Antibody Fv designs against a bacterial endonuclease

Target, a bacterial endonuclease or one domain of it: MFYVYVLESTQFNKRYIGLSSTPNKRLAEHNQGKTKSTKAFRPWELVYQEVFQDRATARQREKYFKSGAGREYLNKILNDND

Starting Fv, numbered sequentially along each chain: VH: EVQLVQSGAEVKKPGASVKVSCKASGYNIRKYRVYWVRQAPGQGLEWIGEIQAIINLLNFNEKFKSRATLTVDTSTSTAYLELSSLRSEDTAVYYCARHYALTYWGQGTLVTVSS VL: DIQMTQSPSSLSASVGDRVTITCKASQNVYGVLAWFQQKPGKAPKGLIYSANNLQSGVPSRFSGSGSGTDFTLTISSLQPEDFATYYCQQSNELPYTFGQGTKVEIK

The two are predicted to dock like this:
Amino acid sequence: MFYVYVLESTQFNKRYIGLSSTPNKRLAEHNQGKTKSTKAFRPWELVYQEVFQDRATARQREKYFKSGAGREYLNKILNDND
Amino acid sequence: EVQLVQSGAEVKKPGASVKVSCKASGYNIRKYRVYWVRQAPGQGLEWIGEIQAIINLLNFNEKFKSRATLTVDTSTSTAYLELSSLRSEDTAVYYCARHYALTYWGQGTLVTVSS
Amino acid sequence: DIQMTQSPSSLSASVGDRVTITCKASQNVYGVLAWFQQKPGKAPKGLIYSANNLQSGVPSRFSGSGSGTDFTLTISSLQPEDFATYYCQQSNELPYTFGQGTKVEIK
Repeated sequence: MFYVYVLESTQFNKRYIGLSSTPNKRLAEHNQGKTKSTKAFRPWELVYQEVFQDRATARQREKYFKSGAGREYLNKILNDND
Repeated sequence: EVQLVQSGAEVKKPGASVKVSCKASGYNIRKYRVYWVRQAPGQGLEWIGEIQAIINLLNFNEKFKSRATLTVDTSTSTAYLELSSLRSEDTAVYYCARHYALTYWGQGTLVTVSS
Repeated sequence: DIQMTQSPSSLSASVGDRVTITCKASQNVYGVLAWFQQKPGKAPKGLIYSANNLQSGVPSRFSGSGSGTDFTLTISSLQPEDFATYYCQQSNELPYTFGQGTKVEIK
């Protein structure tokens, strides 16, 4: 199983998109400062994920979420829901 | 301010069901994971399950899966735990809580199961 | 299920003492470990997440360390308000599991 996961910083207006089979482990690593791009904006929370059986499909979805259209989609589902 | 406020204490007979509510304020209950924990008198903490409405996430400790139902009502900003076929060993304080990095806990709901 | 074993089960210490509580997982939980404080009659309160990150509003005398299977909670200078029971919890693998707790009493 492959997860495309979305983190939001609890203290900064920052979002991170990742791909992993173990999103809980990756979240802990981000919060431990093991990833340069996320270290400065700790702590992080996992706010969204989608699951896929094959990595190629998950990779395409990750690329979408990193695009302008994907950002608009995530803003809608994470900020516009009641 | 983030708050989780639970329903009041309940006394139930064996075989009955209980539904504990957990009303969230100060954030979007649909967005963040709610998990449920119980603590029997004088005992430690036991994880029951979790729900995250925005991604349709629902996981249970297998011990409770056949008897527990977790739901979220976004219109009232309230999460629910329903536990059926109650036994005396289900006597415990039941807690709701939010995601571990910003963990917020409800005040707890005592459920007493006695004849 | 991953068993979480805390040591000691209880301790008594004086104000100002350094207190160390350990938590051992039966399997590798990497850094997916949290620590909670619970005072009598109260809900648990988060102290440490992801093994070594202090929750917002928690005093800096609290710290966490470890990875894999062996974890430590340290209170560098025990205060009267630190009388409580402390729990570790893994959330790497379902079902999430807690340690049995460590009761800290102030002399």

Every structure and outcome here reflects how a computer prediction sees the interface, and none is a laboratory measurement.

The first variant makes the replacement H:I55W in CDR-H2 (H: and L: mark the binder's heavy and light chains; residues without a prefix are the target's). The isoleucine lies against Y48 and Q49 on a target strand. The complex bearing H:I55W is likely no different in strength from that of the starting design, which remains the incumbent. Tryptophan covers the same residues, while H:R33 picks up a hydrogen bond to N24 and H:I54 meets Y48. The extra bulk appears to find no useful new surface.

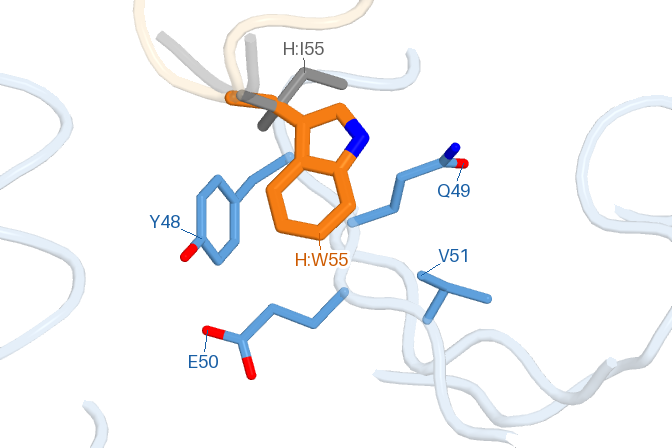
H:I55W near target Y48, Q49, E50 and V51, with the old side chain gray, the new one orange and the target's residues blue. Each close-up shows one of several predicted models, with close polar atoms joined by dashes; the text goes by what most predictions agree on, which may be fewer bonds.

Also in CDR-H2, H:Q52W replaces a glutamine that hydrogen bonds to the backbone of V47. With this replacement, the binder is predicted to bind far better, and the variant becomes the incumbent. The hydrogen bond is gone, but the indole lies along L46, V47, Y48 and Q49. Burying this largely nonpolar stretch of strand under a broad ring is probably worth much more than the polar contact it displaces.

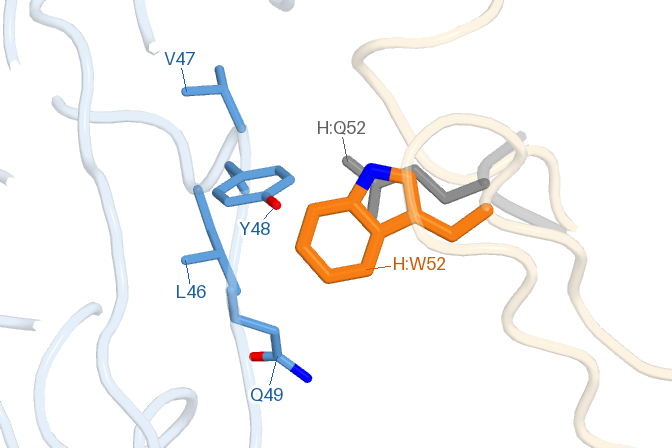
H:Q52W with target L46, V47, Y48 and Q49.

In CDR-L3, L:S91N alters a residue whose backbone hydrogen bonds to N24, in a target helix. The replacement leaves the modelled interaction undisturbed and is not kept. Asparagine makes the same bond, as one would expect of a contact that does not use the side chain.

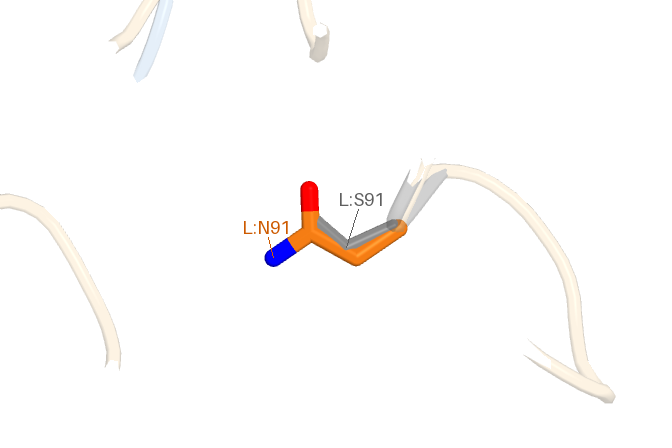
L:S91N, with no target residue close enough to be drawn.

L:N53V, in CDR-L2, removes an asparagine that hydrogen bonds to the backbone of N31. The resulting complex is likely tighter than the incumbent's, and this variant takes over. Valine only grazes N31 and Q32; nearby, L:V32 gains contact with N24 and L:Y49 loses P43. These contacts do not readily explain the gain, though a small nonpolar residue may cost less to shield from water than an amide.

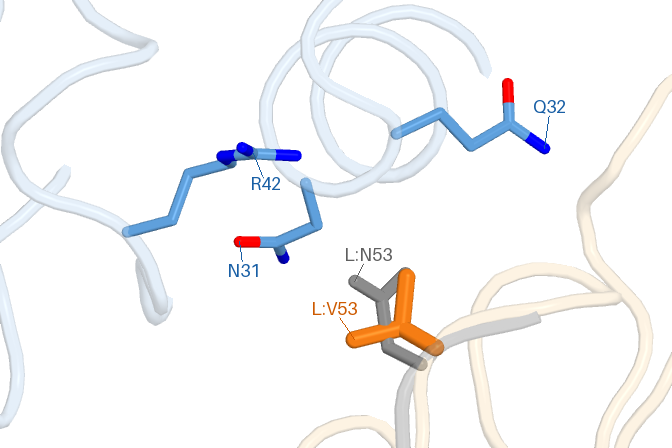
L:N53V with target N31, Q32 and R42.

The next variant combines H:W52F with H:A101G in CDR-H3. The tryptophan spans L46 through Q49, and the alanine just brushes W44. With this pair, the binder is expected to bind far worse, so the incumbent stands. Phenylalanine still covers L46, V47 and Y48 but falls short of Q49, and glycine has only faint contact with W44 and E45. The smaller ring may bury too little, or glycine may loosen CDR-H3; the variant cannot separate the two.

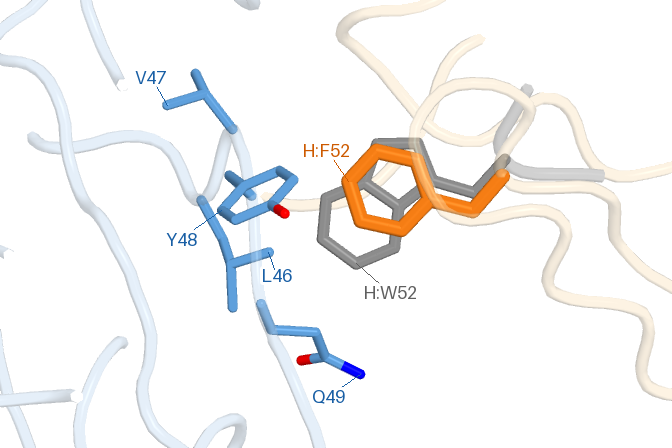
H:W52F with target L46, V47, Y48 and Q49.

L:S50N changes a CDR-L2 serine that rests on A28 and hydrogen bonds to Q32 through its own backbone. The replacement undermines the predicted interaction and is dropped. Asparagine keeps both contacts and adds packing and a hydrogen bond with N31, while H:Y32 gains a hydrogen bond to E45 and H:L102 leaves T10. The added contacts do not account for a loss. Possibly an amide is awkward to accommodate so close to the helix.

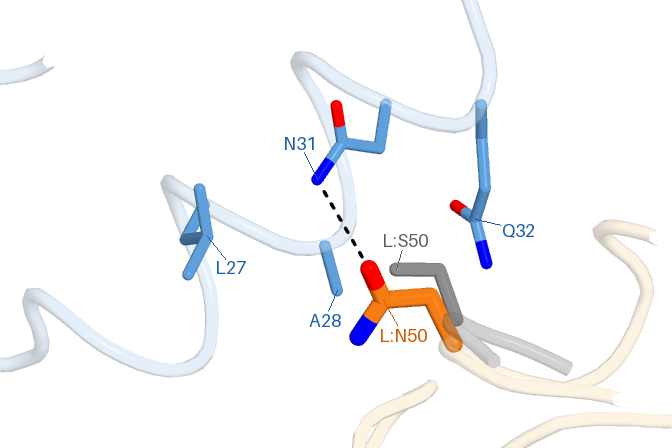
L:S50N with target L27, A28, N31 and Q32.

In CDR-H1, H:R33V removes an arginine that hydrogen bonds to N24 in the incumbent. This complex is likely about as tight as before, and the arginine stays. Valine makes no lasting contact with the target, but H:Y100 settles against N24 and H:A101 against L27, while H:L102 loses T10. Either the hydrogen bond contributes little or the new CDR-H3 contacts make up for it.

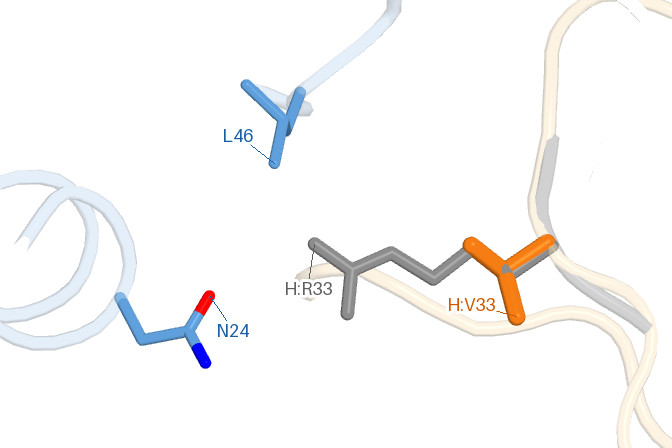
H:R33V with target N24 and L46.

H:W52E puts glutamate in place of the tryptophan lying along L46 to Q49. Here the binder is predicted to bind far worse, and the incumbent is retained. Glutamate makes only a glancing contact with Q49. Because this replacement comes alone, it points directly to the importance of H:W52: a charged side chain presumably cannot stand in for a large ring on this surface.

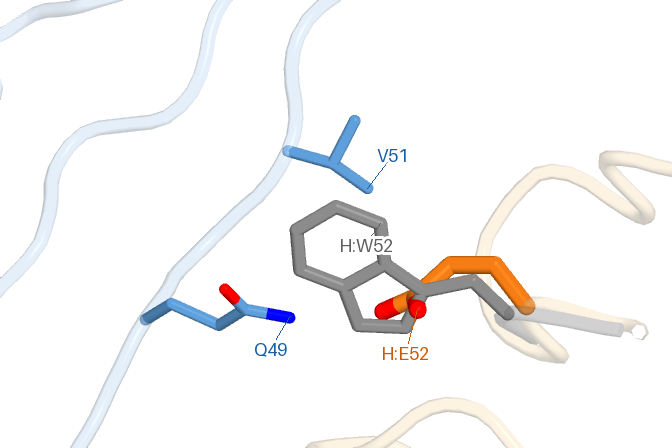
H:W52E with target Q49 and V51, the old binder laid onto the new pose.

H:Y32A and H:I55V are made together. The CDR-H1 tyrosine sits against E45 and V47, and the isoleucine against Y48 and Q49. The pair weakens the computed interaction and is not carried forward. Valine preserves the isoleucine's contacts, whereas alanine no longer reaches the target. Loss of the aromatic ring is therefore the likelier cause, although neither replacement is tested alone.

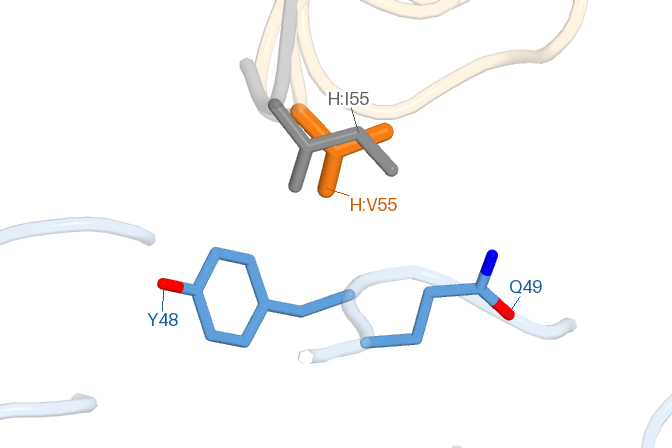
H:I55V with target Y48 and Q49.

Another variant pairs L:S50P with L:S91A. L:S50 touches A28, and the backbones of the two serines hydrogen bond to Q32 and N24, respectively. The complex is likely no tighter or looser than the incumbent's, so both serines remain. Proline gives up the bond to Q32 but fits against A28, N31 and Q32, and alanine keeps the bond to N24. L:N52 gains a hydrogen bond to Q32, while L:V32 loses N24 and L:Y49 loses N31. These exchanges may cancel out. Set beside L:S50N, the result suggests that a compact residue is easier to house at position 50.

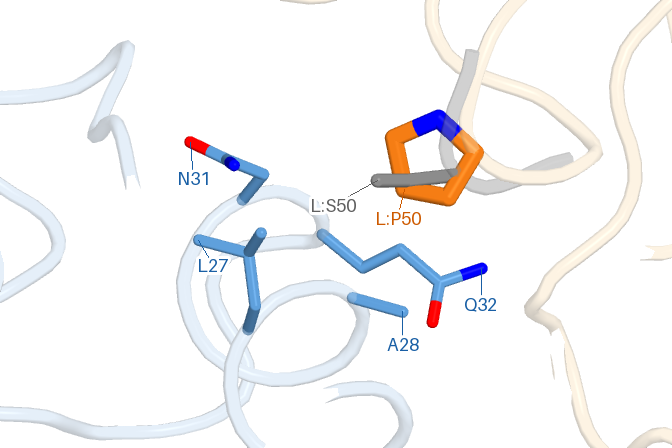
L:S50P with target L27, A28, N31 and Q32.

L:Y49L replaces a framework tyrosine, just before CDR-L2, that leans on N31. The binder ends up with worse predicted binding, and the tyrosine is kept. Leucine has no consistent contact with the target and probably lacks the reach and flat face of the ring. The previous variant loses the N31 contact without a net penalty, however, so the tyrosine may also support the neighboring loops.

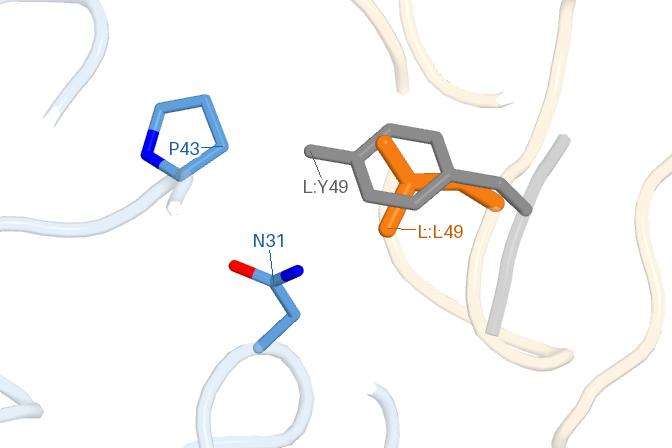
L:Y49L with target N31 and P43.

H:I54V in CDR-H2 comes with L:Y30N in CDR-L1. The isoleucine contacts Y48 and the tyrosine contacts K25. The modelled interaction is essentially unchanged, and neither replacement is adopted. Valine touches Y48 and L78, and asparagine still meets K25. In addition, H:N28 hydrogen bonds to the backbone of L78 and H:K31 forms a salt bridge with D80. Both positions seem to accept smaller residues, though opposing effects could be hidden in the pair.

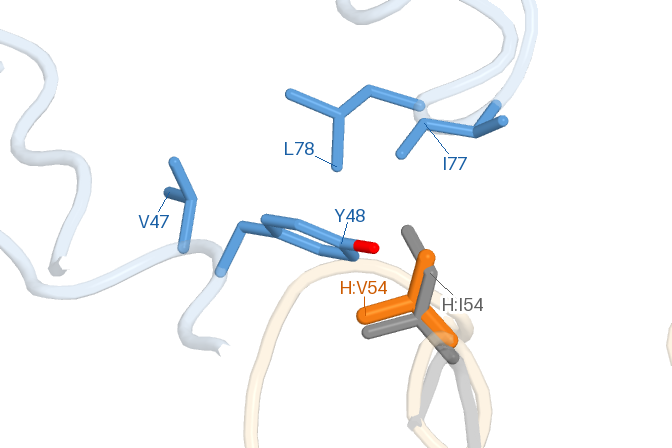
H:I54V with target V47, Y48, I77 and L78.

L:G31N adds a side chain in CDR-L1, where glycine only skims A28 and Q32. The complex with L:G31N is likely as tight as the incumbent's and does not displace it. Asparagine nestles against both residues and hydrogen bonds to Q32, which L:N52 now touches too. The new bond may merely replace one that Q32 would otherwise make with water.

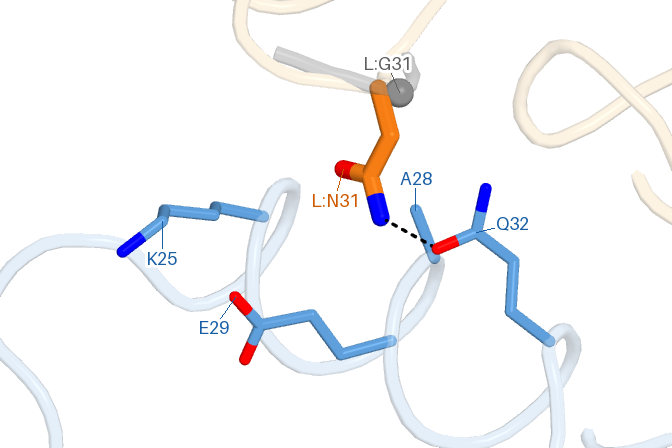
L:G31N with target K25, A28, E29 and Q32.

H:R98K and H:Y100S both alter CDR-H3. The arginine forms a salt bridge with E45; the tyrosine, which touches L27 in the starting design, has no stable target contact in the incumbent. With these replacements, the binder is predicted to bind better, and both pass into the new incumbent. Lysine maintains the salt bridge and serine sits against E45. H:Y32 gains a hydrogen bond to E45 and H:A101 meets L27, while H:L102 leaves T10. Removing an idle ring may let the loop settle around E45, but the gain cannot be assigned to either replacement alone.

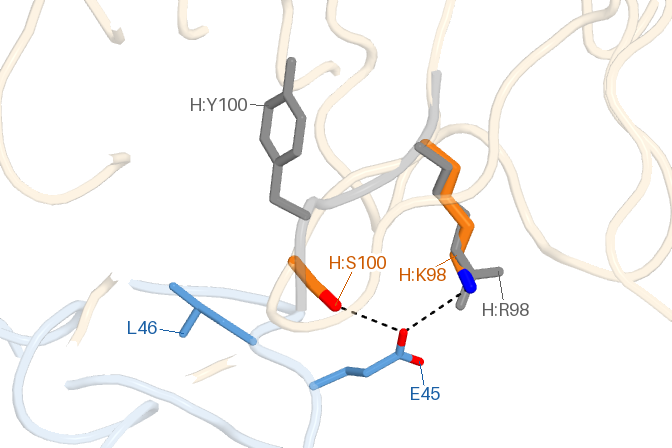
H:R98K and H:Y100S with target E45 and L46, the old binder laid onto the new pose.

L:N52Q is combined with L:S91T. The CDR-L2 asparagine is in marginal contact with Q32, and the serine's backbone bonds to N24. The pair leaves the predicted interaction as it was and is set aside. Glutamine makes fuller contact with Q32, threonine retains the backbone bond, and H:L102 comes against E45. Once again, position 91 appears indifferent to modest side-chain changes, and extra contact with Q32 brings no evident benefit.

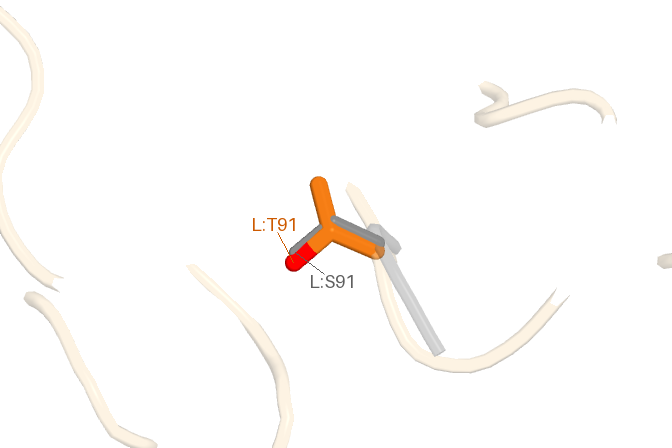
L:S91T, with no target residue near enough to be shown.

H:Y32F removes the hydroxyl from a tyrosine that now hydrogen bonds to E45 as well as lying against E45 and V47. The complex is likely about as tight as the incumbent's, so tyrosine stays. Phenylalanine loses the hydrogen bond and keeps the packing. Together with the variant containing H:Y32A, this suggests that the ring matters more than its hydroxyl.

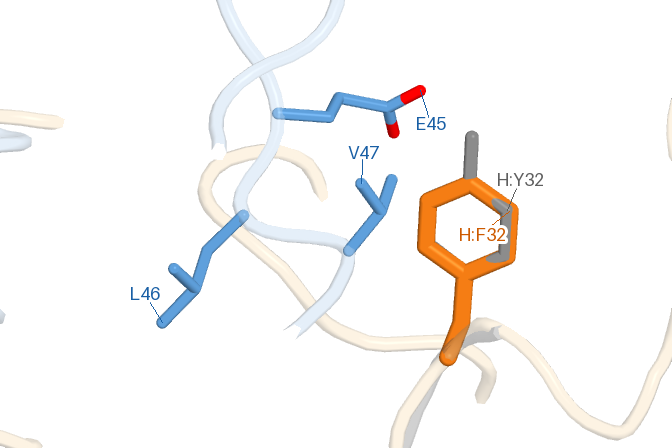
H:Y32F with target E45, L46 and V47.

H:N28R lengthens a CDR-H1 residue that is only just in reach of L78 and N79. The binder is expected to bind about as well as before, and the incumbent holds. Arginine hydrogen bonds to the backbone of L78, N79 and D80 and lies against the latter two. These contacts are near the target's C-terminus, where immobilizing a long side chain against a possibly mobile loop could cost as much as it returns.

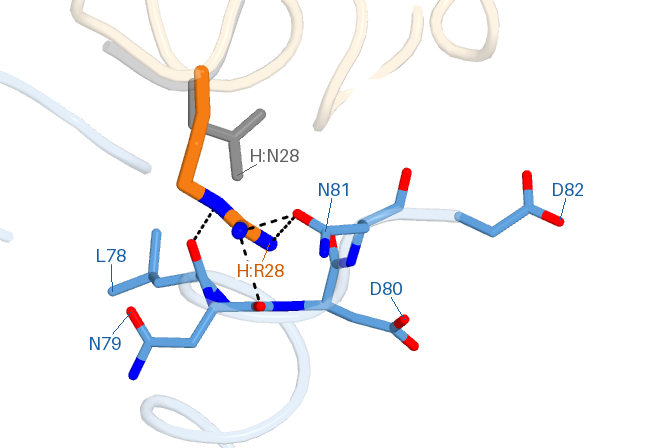
H:N28R with target L78, N79, D80, N81 and D82.

The best design overall carries H:Q52W, L:N53V, H:R98K and H:Y100S. It is predicted to bind far better than the starting design, and its interface is modelled with confidence.

Final Fv: VH: EVQLVQSGAEVKKPGASVKVSCKASGYNIRKYRVYWVRQAPGQGLEWIGEIWAIINLLNFNEKFKSRATLTVDTSTSTAYLELSSLRSEDTAVYYCAKHSALTYWGQGTLVTVSS VL: DIQMTQSPSSLSASVGDRVTITCKASQNVYGVLAWFQQKPGKAPKGLIYSANVLQSGVPSRFSGSGSGTDFTLTISSLQPEDFATYYCQQSNELPYTFGQGTKVEIK

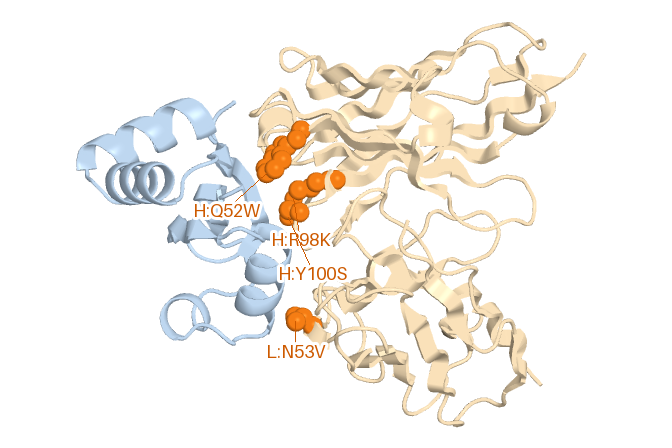
The whole final complex, with the target pale blue, the binder pale orange and the side chains that differ from the start as orange spheres.

Above all, the predictions favor covering the target strand from E45 to Q49. Tryptophan at H:52 is the clearest preference, with glutamine and glutamate far behind and phenylalanine doing poorly in its one pairing. An aromatic ring at H:32, tyrosine or phenylalanine, suits E45 and V47, and nonpolar residues at H:54 and H:55 cover Y48 with some freedom in size. E45 is best served by lysine at H:98 together with a small serine at H:100. H:K31 pairs with E8 and touches V47 and L78, but is never varied, so its importance is untested.

Along the helix from N24 to Q32, the predictions favor tyrosine at L:49, a compact residue at L:50 and valine over asparagine at L:53. L:91 binds N24 through its backbone and accepts several small side chains. The changes to avoid are shrinking or charging H:52, stripping the rings from H:32 or L:49, and placing asparagine at L:50. Added hydrogen bonds to N31, Q32 or the C-terminal loop bring no predicted gain in these variants, whereas broad nonpolar coverage of the strand brings the largest.